Stepwise mutation of a minibinder against Pyrin domain containing 1

The target was Pyrin domain containing 1, with this sequence: MGKKRDAILEALENLTTDELKKFKLKVGAVQLREGCRNIPRGALLPLDSVDLTDKLVAFYREDYAAELTAAVLLDMGMQEEATRLKGVA

The starting minibinder was: SRLMREIRRLIREFKRDIRGASKRRKKRHARKMVRKVIRAARRDGSLSREQLQEVIDLALDLEIALQVIFEDDFEEELDLLLNAHVRKVAQAL

Predicted starting complex, target first:
């Protein structure tokens, strides 16, 4: 449904297994807006890219989920992927 | 706060304890440190029930992350995880 959801999924599907695991760890640690909490890593680590995308969108809403995804990708050194995601968002 | 000073102390102790340690010992030290954090939180006396539960939940989440980084050799993420934990506990108080 959402174009930003689809962009998040595309970015996460392109990660290797190790990169996706690192993404999950960093999402669980990323600094958030006041009043927001990180998703517990126990809820993230078992998820594939589809379920992870849907979890992020459900928990943070589409716009903020896209923003967080881009920020974490950038922190991982994946600048092209982060920039492409920011372009849709 | 006294709890934040104790948590920072426990983290420093943990970082010293894992220097040169095997993967198995690093994982064991992580479990011990988390148990000490939880015990310190329970003993603090100034925490609401909700604050205490949040600190416990954050400590258990940290343990999961530490087990992963030592098992899967992502130890370069250690300082990120520890600094984020301190920040999140401070925000919960």
């Amino acid at each position: 449904m959402g174009k930003k959801r689809d962009a998040i999924l595309e970015a996460l599907e392109n990660l290797t297994t190790d990169e996706l695991k690192k993404f999950k760890l960093k999402v669980g640690a990323v600094q958030l807006r006041e009043g927001c909490r990180n998703i517990p890593r126990g809820a993230l680590l078992p998820l594939d890219s589809v379920d992870l995308t849907d979890k992020l969108v459900a928990f943070y809403r589409e716009d903020y989920a896209a923003e967080l995804t881009a920020a974490v990708l950038l922190d991982m050194g994946m600048q092209e992927e982060a920039t492409r995601l920011k372009g849709v968002a | 706060s006294r709890l934040m000073r104790e948590i920072r102390r426990l983290i420093r102790e943990f970082k010293r304890d894992i220097r040169g340690a095997s993967k198995r010992r690093k994982k064991r030290h992580a479990r011990k440190m988390v148990r000490k954090v939880i015990r310190a939180a329970r003993r603090d006396g100034s925490l609401s029930r909700e604050q205490l539960q949040e600190v416990i939940d954050l400590a258990l989440d940290l343990e999961i992350a530490l087990q992963v980084i030592f098992e899967d050799d992502f130890e370069e993420e250690l300082d990120l995880l520890l600094n984020a934990h301190v920040r999140k506990v401070a925000q919960a108080l």

Every structure and outcome described here came from computation, and none was measured in an assay.

The first step was A65S, in the binder's third helix, where Ala65 rested against the target's Arg41. The mutation seemed to hurt predicted binding badly. The variant could not be placed reliably on the target, so its contacts were unknown, but a polar hydroxyl may have been a poor fit for a closely packed spot. The starting sequence remained the working design.

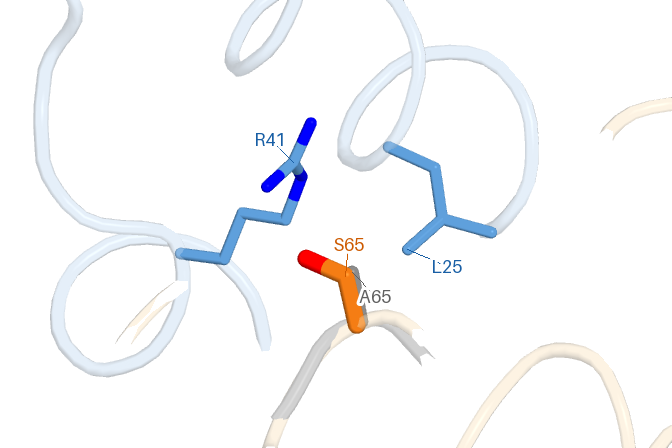
A65S laid onto the working design's pose, with the old side chain in gray, the new one in orange, and target Leu25 and Arg41 in blue. The close-ups each come from a single predicted structure, whose polar contacts are dashed; the text counts only contacts that most of the models share.

F74D changed a binder loop residue whose ring lay against target Asp18, Lys21 and Lys22. Modelled engagement was greatly reduced relative to the working design, and no dependable complex emerged. Lysine has a long hydrocarbon stem beneath its charged tip, and the ring probably covered those stems in a way that a short carboxylate could not.

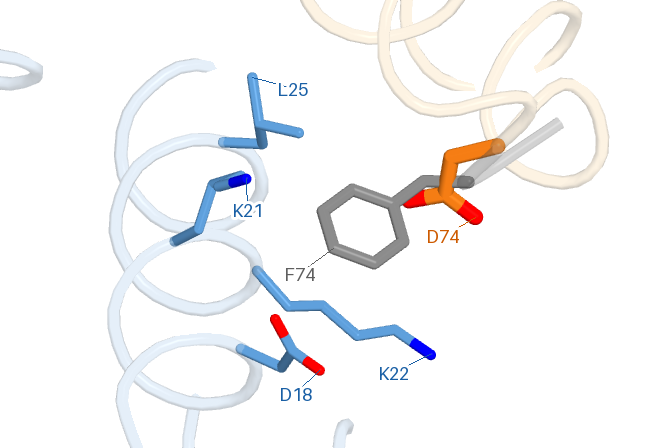
F74D beside target Asp18, Lys21, Lys22 and Leu25.

V68W enlarged a third-helix residue that touched target Lys21 and Leu25. With tryptophan installed, the design was predicted to be an inferior binder. Its position on the target was uncertain, though the bulky indole may have been hard to accommodate where valine had fitted.

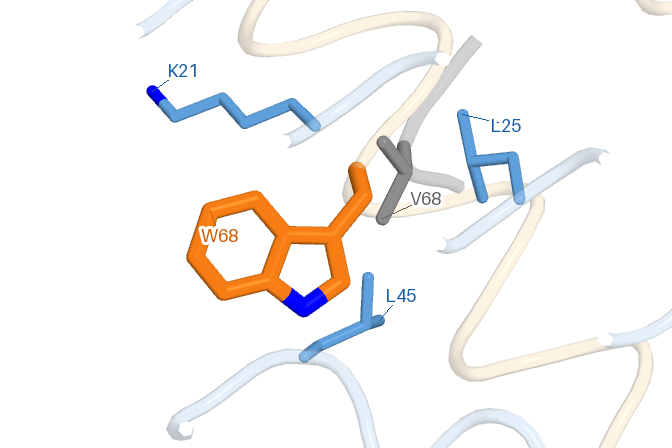
V68W with target Lys21, Leu25 and Leu45.

In the binder's fourth helix, A84L replaced an alanine that sat against target Ala29. The mutation produced weaker computed binding, with no trustworthy arrangement of the two proteins. Facing alanines let helices approach closely, and leucine plausibly held them apart.

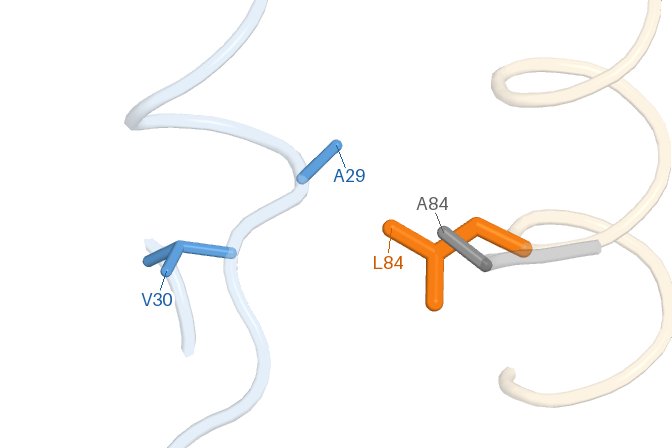
A84L near target Ala29 and Val30.

R87D reversed a charge one turn farther along. The binder's Arg87 had hydrogen-bonded to the backbone of target Ala29 and leaned on target Gln31. When aspartate was tried, predicted binding dropped. No clear binding geometry resulted, but aspartate likely failed to substitute because it is short and cannot donate a hydrogen bond to a backbone carbonyl.

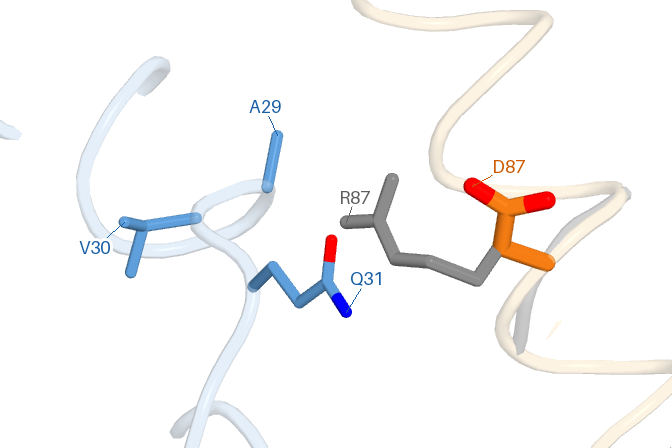
R87D overlaid on the working design's pose, with target Ala29, Val30 and Gln31.

D61M altered a third-helix aspartate that engaged target Arg41 through packing, a salt bridge and a hydrogen bond to its backbone. Computed against the working design, the outcome was strongly negative, and the variant had no well-defined placement. Methionine could presumably offer packing, but neither the charge nor comparable hydrogen bonding.

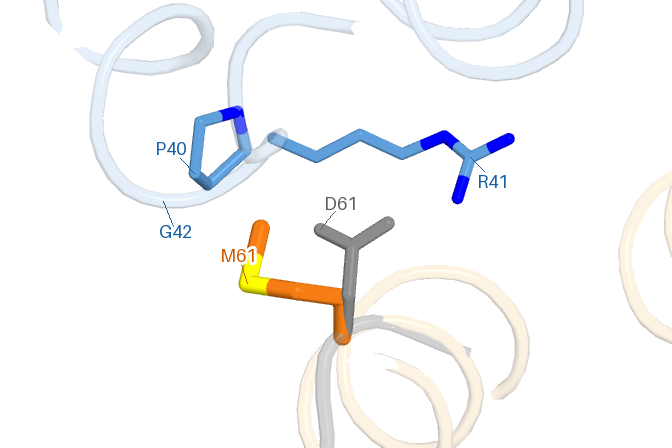
D61M superimposed on the working design's pose, with target Pro40, Arg41 and Gly42.

Next came I64R, at a third-helix position that only grazed target Arg41, Gly42 and Leu45. The mutation appeared neutral for predicted binding and was not kept. The new arginine lay against target Gly42, and the binder's Asp61 picked up contact with target Pro40. This position seemed to have room for a different side chain, although the added contacts brought no net benefit.

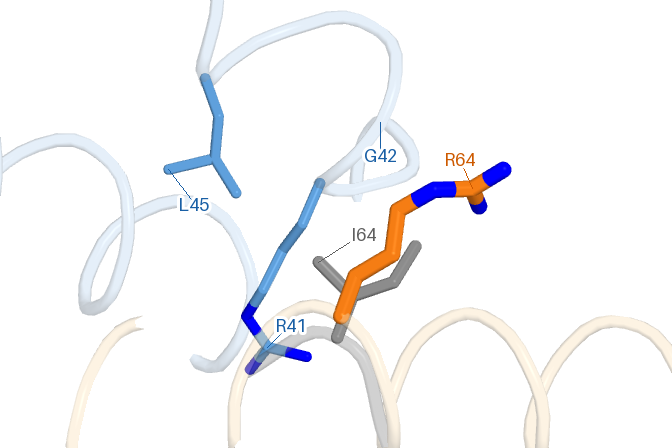
I64R alongside target Arg41, Gly42 and Leu45.

D61Q returned to the binder aspartate that paired with target Arg41 and bonded to its backbone. Predicted engagement fell far below that of the working design, and the complex could not be modelled with confidence. Glutamine can form hydrogen bonds, but it is longer than aspartate and uncharged. Together with the methionine result, this suggested that the site depended on negative charge, short reach, or both.

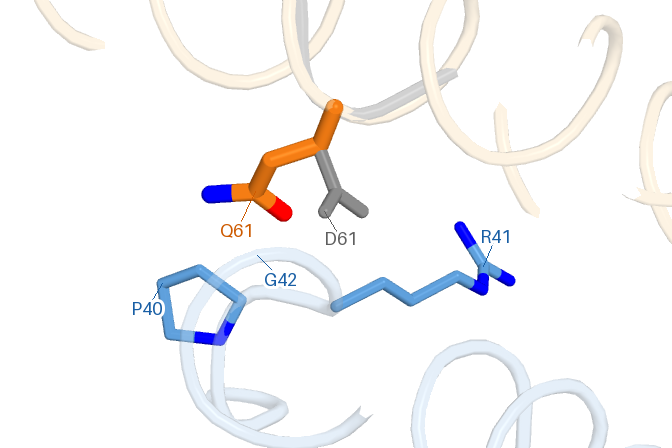
D61Q laid onto the working design's pose, with target Pro40, Arg41 and Gly42.

A65M put a long, flexible side chain in place of the binder methyl group that met target Arg41. With methionine there, the design was expected to be a much poorer binder. No reliable contacts could be read, but since serine had also fared badly, the position appeared to need a residue both small and nonpolar.

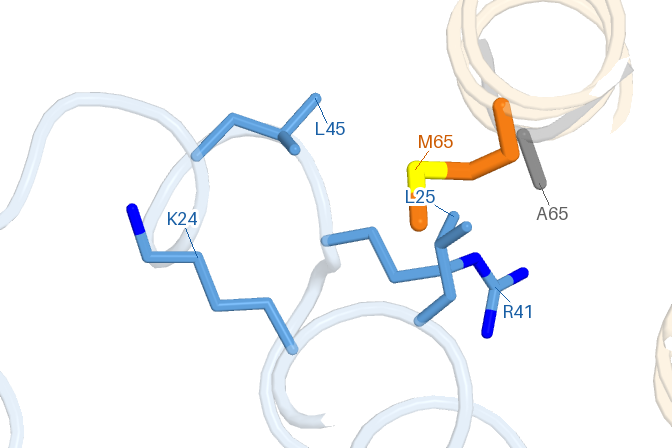
A65M among target Lys24, Leu25, Arg41 and Leu45.

K88Q removed a charge from the fourth helix. The binder's Lys88 had hydrogen-bonded to the backbone of target Gly28, touched target Asn38 and lain close to target Arg41. The result was much tighter predicted binding, and the variant became the working design. Gln88 kept the bond to Gly28 and formed one to Asn38, while the binder's Asp61 gained contact with target Pro40 and a hydrogen bond to the backbone of target Gly42. Glutamine probably relieved repulsion between the lysine and Arg41 while preserving a useful hydrogen-bond donor.

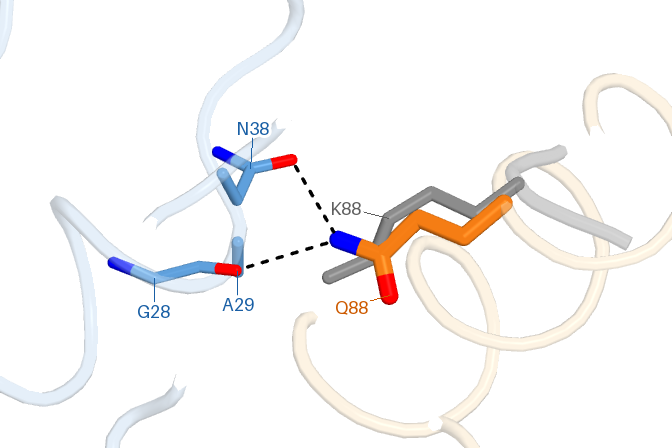
K88Q with target Gly28, Ala29 and Asn38.

On that background, L81V shortened a fourth-helix residue that made only glancing contact with target Leu25, Ala29 and Arg41. Binding rose in the prediction, and the mutation joined K88Q in the working design. Val81 still just brushed Ala29 and Arg41, but the binder's Phe74 now reached target Leu25. Valine's own contacts did not explain the gain; its smaller size may have let neighboring residues settle closer.

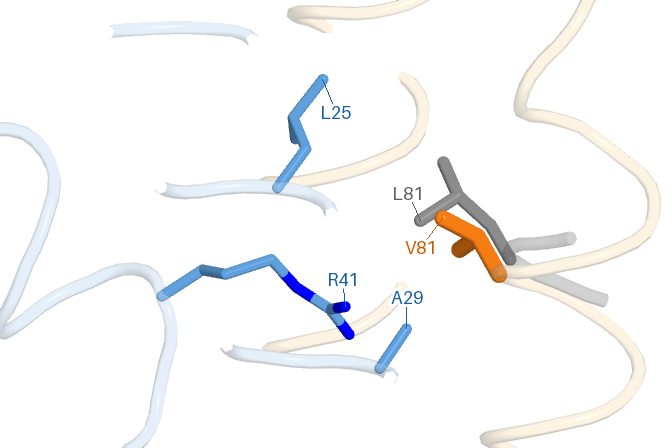
L81V near target Leu25, Ala29 and Arg41.

E77L replaced a fourth-helix glutamate that, in the working design, lay along target Lys22 and Lys26 and formed salt bridges with both. The computed comparison came out positive for binding, so this mutation was also carried forward. Leu77 touched both lysines and target Leu25. Elsewhere, binder Ile64 gained contact with target Gly42, binder Val68 eased away from target Lys21 and Leu25, and binder Phe74 lost its contact with Leu25. Exposed salt bridges compete with water, and covering the lysine stems and Leu25 with a nonpolar side chain was apparently worth more.

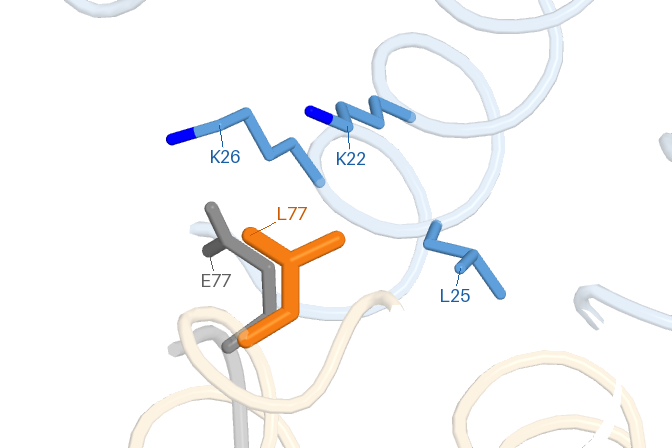
E77L beside target Lys22, Leu25 and Lys26.

A65Y introduced an aromatic ring where the binder's alanine still rested on target Arg41. This appeared to damage predicted binding severely, and alanine stayed. Tyr65 hydrogen-bonded to the backbone of target Lys24 and pressed against target Leu25, Arg41 and Leu45. Binder Val68 and Phe74 regained contact with Leu25, while binder Ile64 lost target Gly42. The new contacts did not account for the drop, but the ring may have disturbed a close fit that, of the residues tried here, only alanine allowed.

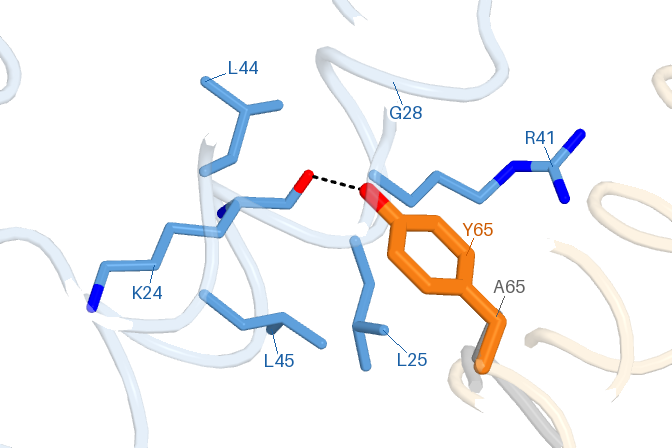
A65Y among target Lys24, Leu25, Gly28, Arg41, Leu44 and Leu45.

F74D was then applied to the updated working design, whose loop phenylalanine still covered target Asp18, Lys21 and Lys22. Modelled engagement was again sharply reduced. This time the contacts could be read: Asp74 formed a salt bridge with Lys21, and binder Val68 and Asp72 gained packing against that same lysine. The ion pair evidently could not make up for the broad surface of the ring.

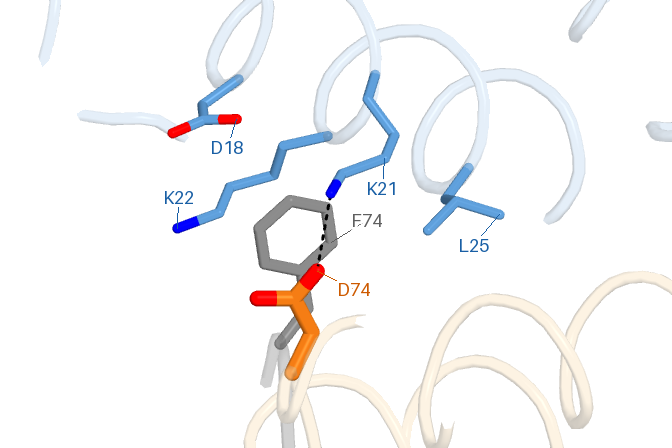
F74D in the updated design, with target Asp18, Lys21, Lys22 and Leu25.

L62F changed a third-helix leucine that only skimmed target Arg41. With phenylalanine installed, the design was predicted to be an equivalent binder, and leucine was retained. The ring made similarly faint contact with Arg41, suggesting that the extra bulk lay mostly outside the interface.

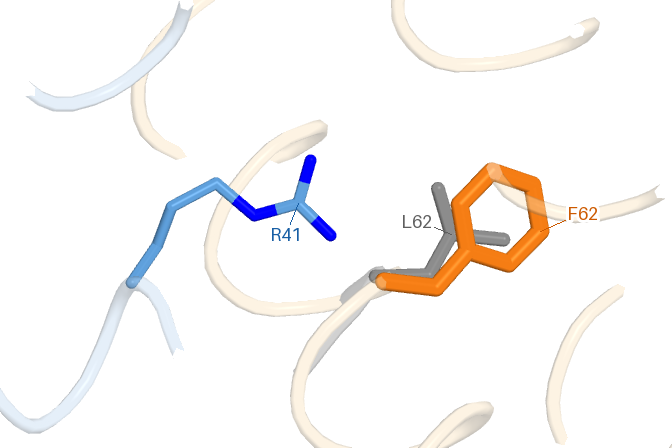
L62F near target Arg41.

V68E placed a charge where the binder's valine now only lightly touched target Leu25 and Leu45. It produced weaker computed binding and was set aside. Glu68 formed a salt bridge with target Lys21 and lay against Leu45. Holding a carboxylate beside nonpolar residues may have cost more than the bridge returned. Taken with the tryptophan result, this pointed to a preference for a modest hydrophobic side chain.

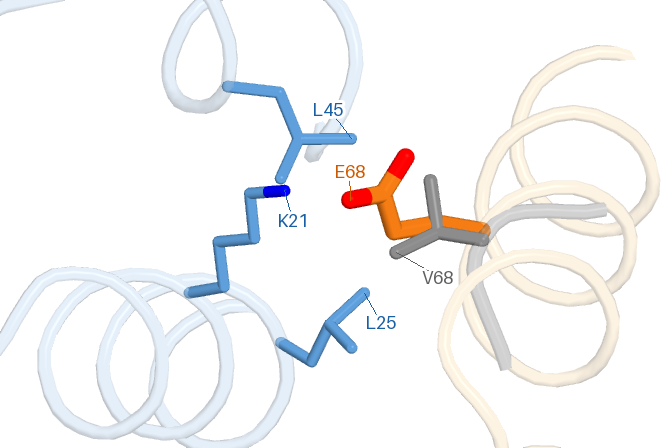
V68E with target Lys21, Leu25 and Leu45.

R35K exchanged one basic residue for another in the binder's second helix, where Arg35 had no persistent contact with the target. Predicted binding held steady, and the working design was unchanged. Lysine made no lasting contact either, as would be expected for a position away from the interface.

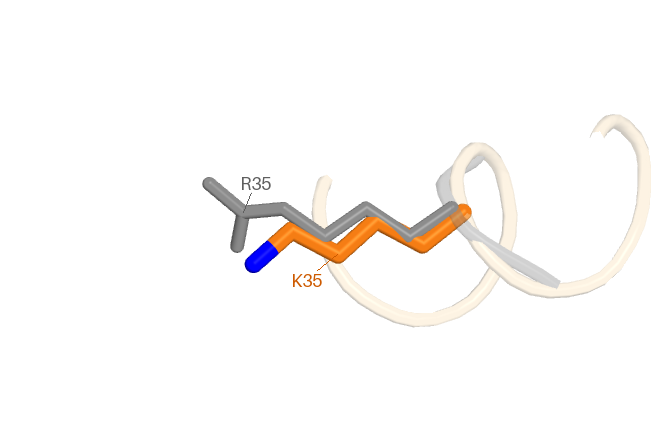
R35K on the binder, with no target residue near enough to be drawn.

The best design overall combined E77L, L81V and K88Q. It ranked far above the start in predicted binding, and its interface was modelled with confidence. Its sequence was: SRLMREIRRLIREFKRDIRGASKRRKKRHARKMVRKVIRAARRDGSLSREQLQEVIDLALDLEIALQVIFEDDFEELLDLVLNAHVRQVAQAL

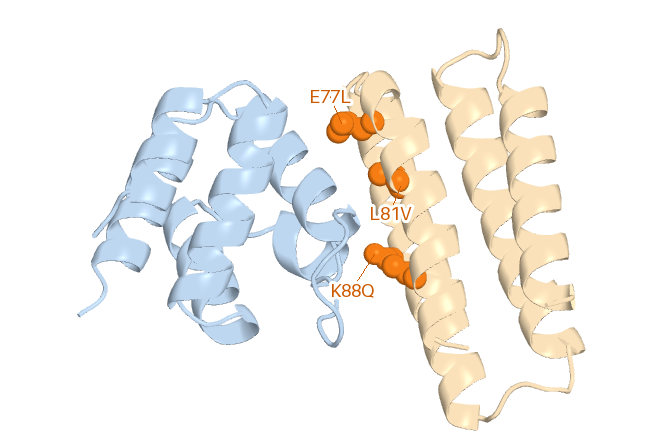
The final complex, with the target in pale blue, the binder in pale orange, and side chains that differ from the start as orange spheres.

The predictions favored a binder that met this target with its third and fourth helices and the loop between them. The positions most sensitive to mutation were binder Asp61, Ala65 and Phe74. They called, respectively, for a short acid to engage target Arg41 and the adjoining backbone, a very small nonpolar residue against that arginine, and a broad nonpolar side chain across target Asp18, Lys21 and Lys22. Binder Glu54, Asp72 and Glu76 added salt bridges to target Arg37, Lys21 and Lys22, though their importance was not tested.

Along the binder's fourth helix, the predictions preferred leucine at 77 over target Leu25 and the flanking lysine stems, the smaller valine at 81, and alanine at 84, which joined binder Leu80 against target Ala29. They also favored hydrogen-bond donors facing the target backbone from Gly28 to Val30: arginine at binder position 87, and neutral glutamine at 88.

The changes to avoid in the binder, by these predictions, were added bulk at 65, 68 or 84, a hydroxyl at 65, loss of the aspartate at 61, a positive charge at 88, and acids at 68, 74 or 87. Although this face of the target was rich in lysine and arginine, a new salt bridge did not ensure better computed binding, and around its lysines nonpolar packing was often preferred.